Student: How does the starting design sit on its target, an SCP2 sterol-binding domain-containing protein from an Actinomycetota bacterium?

Target: MADEVLFGTLDWLDMFVKLYNERPELQEALKDLDAKVGYEFTDRPDLVPKFVHMKEGVAVEHGEFSDPATMDYVIKANYETWKLMTMGELDPMNALMAGKVKVQGNMAALLKHADGFKQTFDVVSAIPTAFD

Starting nanobody: QVQLVESGGGLVQAGGSLRLSCAASGFTGDPIILRWYRQAPGKEREWVAAIIPIVDLQYYADSVKGRFTISRDNAKNTVYLQMNSLKPEDTAVYYCNVVASDESGQSIDYWGQGTQVTVSA

Co-folded model of the target and the binder:
């Protein structure tokens, strides 16, 4: 439909960041995360990895990256796993436990923010998303 | 060198119980995620249960929820899987898995050798 945004694109990430930054309660939930967080599709080389730079609960920068060494974390999964999590059909923590999601970086530090990341799904669910 | 040694497997009748143990040693840092997997003959390995020590939260696959309990003993660096109400479809080799940081700070999976669990009808 003409109103939907294709998942995995910069347009999708633009909308996520806009909606996230409009939510003070989510910013409070992630106020202690100061990091560049990368998101990668392991089976879709046509989808360039995306990142969000979080500082004091605000998404202060977002875009694409090529060198994972520039990120504090890279969260990796195949497209179907990302799609199911985005649709609310797969719990992200169960996906991580089952090995469908991998994390590059200090996983122990990232997991302290798991509750805050879970709350961002209110934003994810508000995006009219198309999948291919 | 990291070592994971599973024990406690065996033959049990349906409806019975077993307790698996995984003794972990040789880690340079604290374990991040402690898990059990299983692999039945002719099937892909599947995740069973996990515990995240730093937040003390447990997660279970739907097929075992309510019947299996994962736990750990911090002092002994040991992970347990209590398996109750066992069914023939629980028959598998059970593997201990630990996610921990290597020297570069990257998360790595470590695996044990497995212990056989056989549930007779």

Tutor: Every structure and outcome here is a computed prediction, with no laboratory measurement behind it. Numbering runs sequentially along each chain, without an antibody scheme.

The nanobody covers a largely helical, nonpolar patch. Its I33, R35, W47, A50, I52 and Y59 surround target M97, while its I32, I33 and V99 meet target M107. Binder R35 and Y37 hydrogen bond to the target's backbone between L96 and A98, and binder D109 forms a salt bridge with target K102.

Student: What does Y59F do in CDR2?

Tutor: The predicted effect is neutral, so the starting design remains the parent, the best so far on which each step builds. Phenylalanine lies against target M93 and M97 just as tyrosine does, suggesting that the hydroxyl adds little.

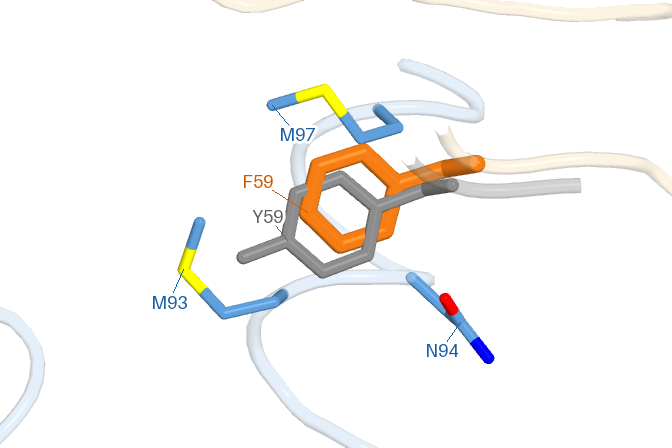
Y59F beside target M93, N94 and M97, with the old side chain gray, the new one orange and target residues blue. Only one of the repeated predictions is pictured each time, with dashes for its possible hydrogen bonds; the description keeps to bonds found in a majority of the models.

Student: And V99I/G105Y/S107V in CDR3?

Tutor: The predicted effect is positive, and this becomes the parent. Binder G105 only grazes target G105 and N106, whereas tyrosine lays a broad ring against that loop. Binder V107 remains peripheral, and I99 loses the valine's contact with target M107. The backbone of binder Y60 gains a hydrogen bond to target N94, while the bonds from binder R35 to target L96 and binder Y37 to target M97 disappear. The ring plausibly helps, but the mutations share the credit.

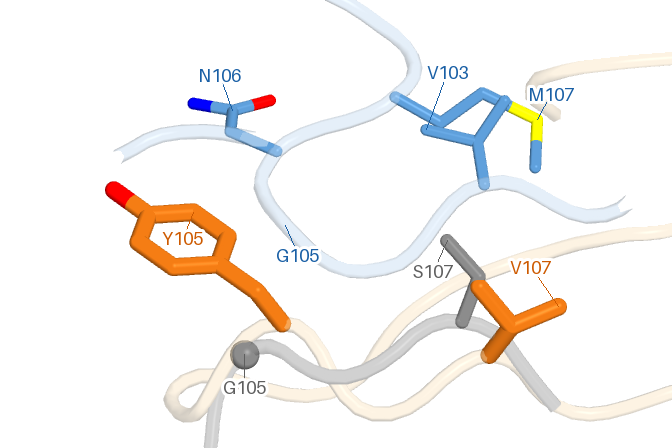
G105Y and S107V near target V103, G105, N106 and M107.

Student: What about I32M/I33W/I54Q?

Tutor: This has a strongly negative predicted effect, leaving no reliable pose. In the parent, binder I32 rests on target M107 and A108, I33 on target M97 and L111, and I54 on target K112. Tryptophan may be too bulky for its spot, though any of these mutations could be responsible.

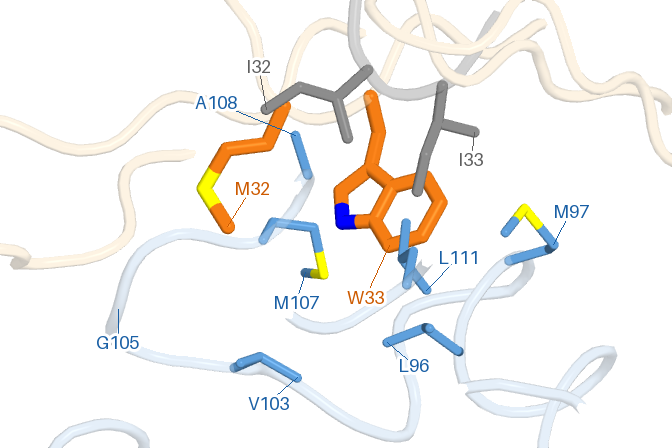
I33W and I32M with target residues including M97, M107, A108 and L111.

Student: How does I52F/I54T/V55S fare in CDR2?

Tutor: The predicted effect is strongly negative, and the nanobody cannot be placed with confidence. The parent's I52 fits against target M97 and L111, with its I54 and V55 farther out by target K112. A rigid ring might crowd the center while small polar residues remove nonpolar surface at the edge, but that is inference.

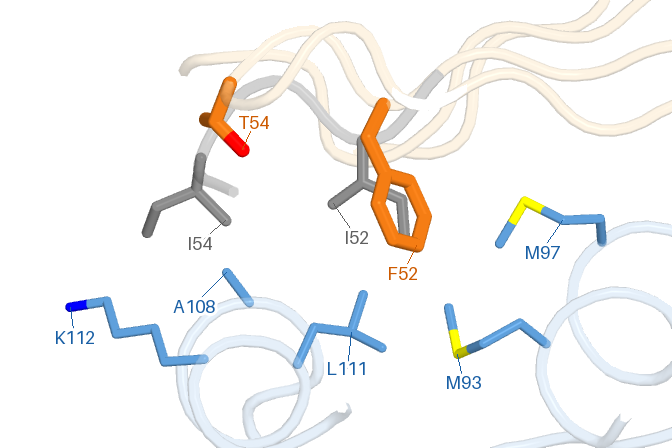
I52F and I54T near target M97, L111 and K112.

Student: What comes of Y59L/Y105T/V107P?

Tutor: The predicted effect is about nil, and the parent stays. Binder L59 still covers target M93 and M97. Binder T105 reaches only target N106, but P107 and I99 settle against target M107. The hydrogen bonds to the target's L96 and M97 backbone return, while binder Y60 loses its bond. Gains and losses may cancel.

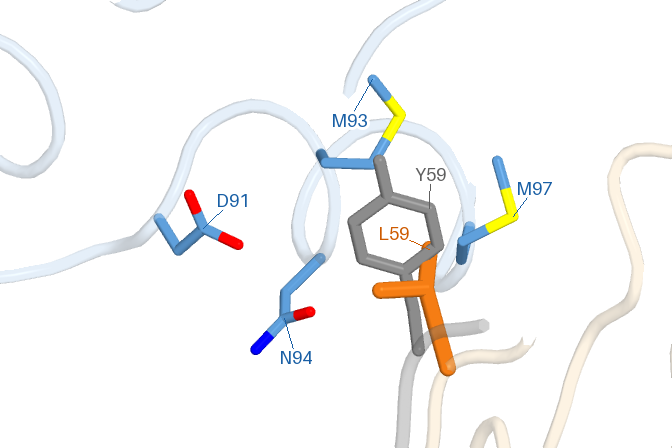
Y59L beside target M93, N94 and M97.

Student: What happens with R35V in CDR1?

Tutor: Its predicted effect is negative. Arginine donates a hydrogen bond to the backbone of target M97, whereas the short valine side chain has no donor and hardly reaches it. Binder I52 also loses M97, and Y60 its bond to target N94. Binder Y37 regains its bond to target M97 and V107 leans on target M107, apparently without compensating.

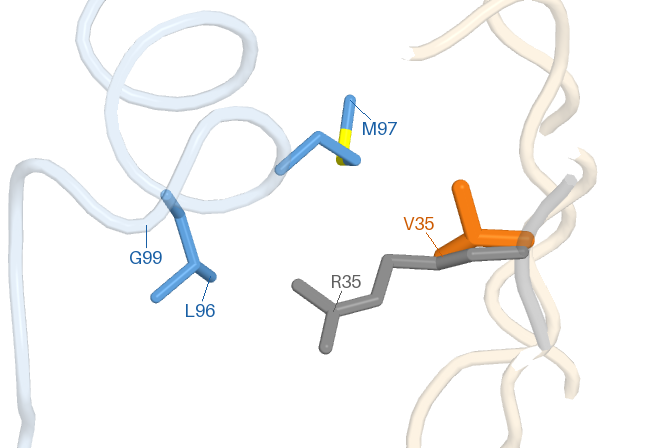
R35V near target L96, M97 and G99.

Student: And R35D/I54F/Y105Q/V107T?

Tutor: A large negative effect is predicted, with no dependable pose. Aspartate cannot replace arginine as a donor to the target's M97 backbone, which may matter. But the step also removes the ring lying on target G105 and N106 and alters the residues beside target K112 and M107, so the cause stays open.

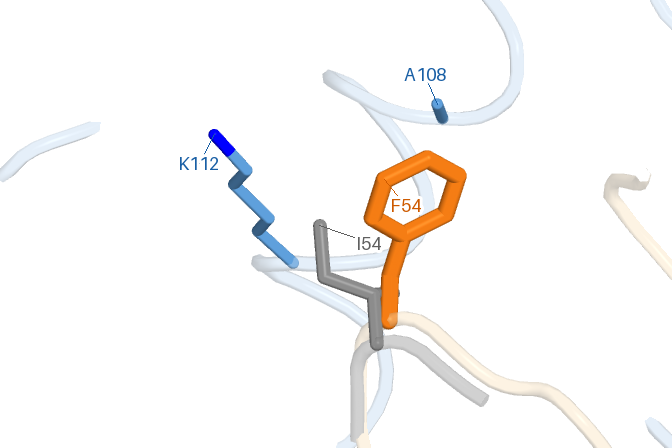
I54F near target A108 and K112.

Student: What of R35L/V55W/Y59M/Y105T?

Tutor: Here too the predicted effect is strongly negative, and the pose is too uncertain to read. Leucine lacks arginine's hydrogen bonding ability, and tryptophan adds bulk where valine merely brushes target L111 and K112. The tyrosines on target M93 and N106 go as well, so no single mutation can be blamed.

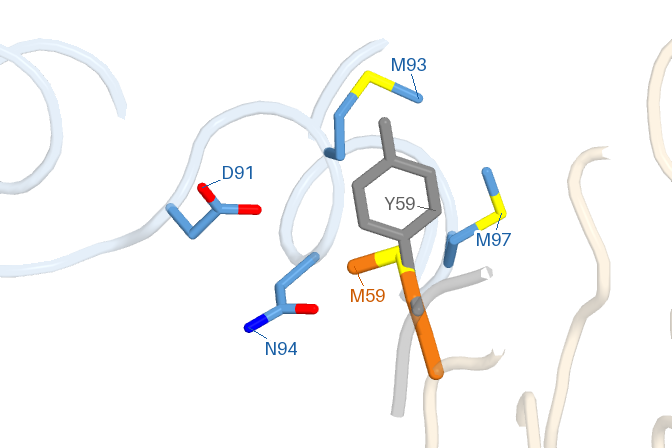
Y59M beside target M93, N94 and M97.

Student: How about R35Y/Y59G/Y105R?

Tutor: The predicted effect comes out negative. Binder Y35 hydrogen bonds to the target's L96 backbone and touches its M97 and G99. However, binder G59 gives up target M93, and R105 only skims the loop that tyrosine covers. Binder I33 shifts from target M97 and L111 to L96. Lost packing may outweigh the new bonds, so Y35 itself cannot be judged.

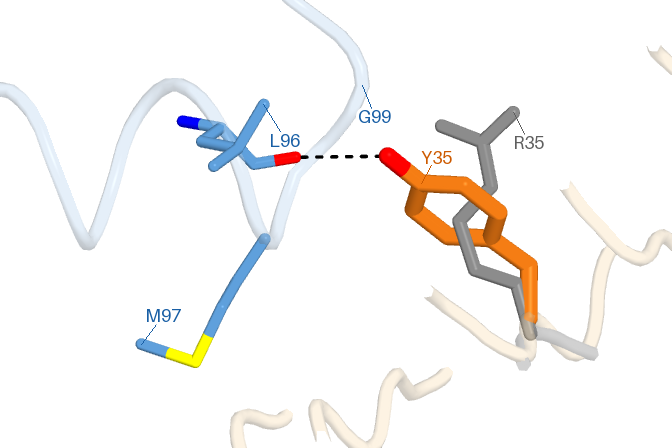
R35Y near target L96, M97 and G99, with the old binder laid onto the new pose.

Student: What does S101Q do in CDR3?

Tutor: It has a positive predicted effect and is carried forward. Serine makes no lasting contact, while the longer glutamine hydrogen bonds to the backbone of target G105 and M107 and also rests against M107. As the only mutation, it earns the credit, probably because its amide reaches backbone groups that serine cannot.

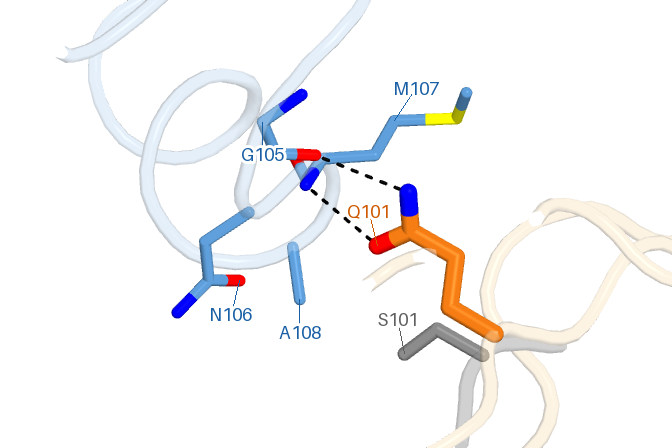
S101Q beside target G105, N106, M107 and A108.

Student: And L57A in CDR2?

Tutor: Essentially no effect is predicted, so the parent keeps L57. Neither leucine nor alanine steadily touches the target, which probably explains why trimming it matters so little.

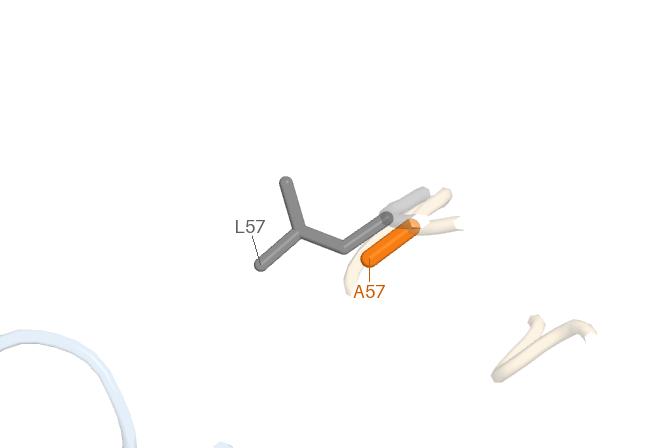
L57A, with no target residue close enough to be drawn.

Student: What about I32R in CDR1?

Tutor: For this mutation the predicted effect is negative. Arginine keeps the isoleucine's contact with target M107 and adds A108, while neighboring binder I33 trades target L111 for M107. The contacts alone don't settle why, but a charge with no salt bridge partner may suit this nonpolar spot poorly.

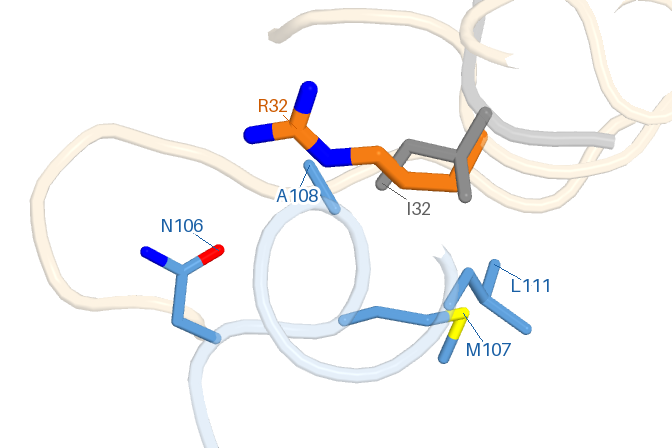
I32R near target N106, M107, A108 and L111.

Student: How does G29Y/D30P/I54E/V55T turn out?

Tutor: The predicted effect is positive, making this the parent. Binder I54 simply lies against target K112, whereas glutamate forms a salt bridge with it. Binder T55 loses the valine's faint contact, and binder positions 29 and 30 have no steady contact before or after. The charge pair is the likeliest explanation, although it isn't isolated and the CDR1 mutations could affect loop shape.

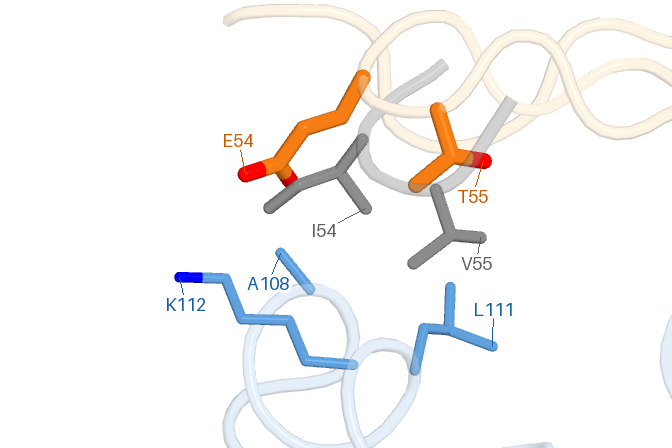
I54E and V55T near target A108, L111 and K112.

Student: What does Y59M do on its own?

Tutor: Its predicted effect is negative. Methionine touches target M93 and M97 as tyrosine does, but binder Y60 loses its hydrogen bond to target N94. That bond also vanishes in the neutral step containing Y59L, so it is at most a partial explanation. A flexible chain may pack less firmly here.

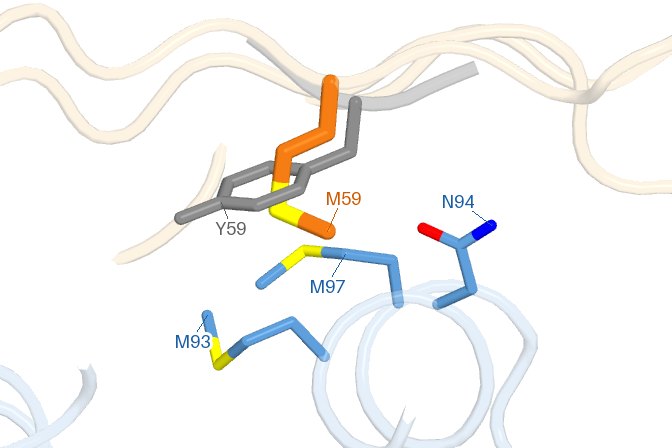
Y59M beside target M93, N94 and M97.

Student: And Y59N?

Tutor: A negative effect is predicted. Asparagine hydrogen bonds to target N94 and still touches M97, but leaves M93, which binder L57 picks up. Binder W47 gains a bond to the target's M97 backbone, while binder I33 loses target M97 and binder I99 loses target M107. The new polar contacts seem not to repay the lost nonpolar packing.

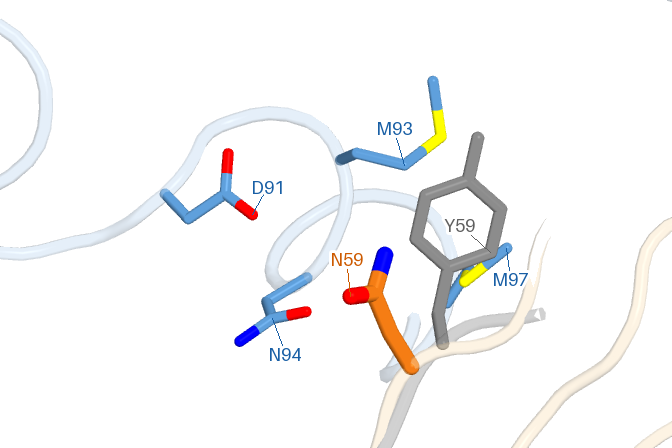
Y59N beside target M93, N94 and M97.

Student: Which design is best overall?

Tutor: The one carrying G29Y/D30P/I54E/V55T/V99I/S101Q/G105Y/S107V. Its predicted gain over the start is large, and its modelled interface is confident.

Final nanobody: QVQLVESGGGLVQAGGSLRLSCAASGFTYPPIILRWYRQAPGKEREWVAAIIPETDLQYYADSVKGRFTISRDNAKNTVYLQMNSLKPEDTAVYYCNVIAQDESYQVIDYWGQGTQVTVSA

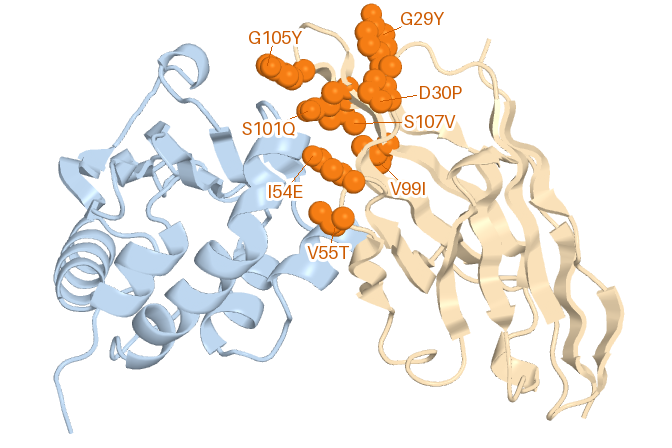
The final complex, with the target pale blue, the binder pale orange and side chains that differ from the start as orange spheres.

Student: So what does this target want from a binder?

Tutor: The predictions favor nonpolar cover over target M93, M97, M107 and L111, supplied by binder I32, I33, W47, A50, I52, Y59 and I99. At binder position 59, tyrosine and phenylalanine serve about equally, and leucine is tolerated alongside other mutations.

Around that core, they favor long polar side chains that reach the target's backbone: binder R35 for target M97, and binder Q101 for target G105 and M107. Binder Y105 on the target's G105 and N106 and binder E54 opposite target K112 also look useful, though each is supported only in combination.

They disfavor arginine at binder position 32, valine at 35, and methionine or asparagine at 59. Combinations that put large aromatics at binder position 33 or 52, or aspartate or leucine at 35, lose a reliable pose, so these deserve caution too.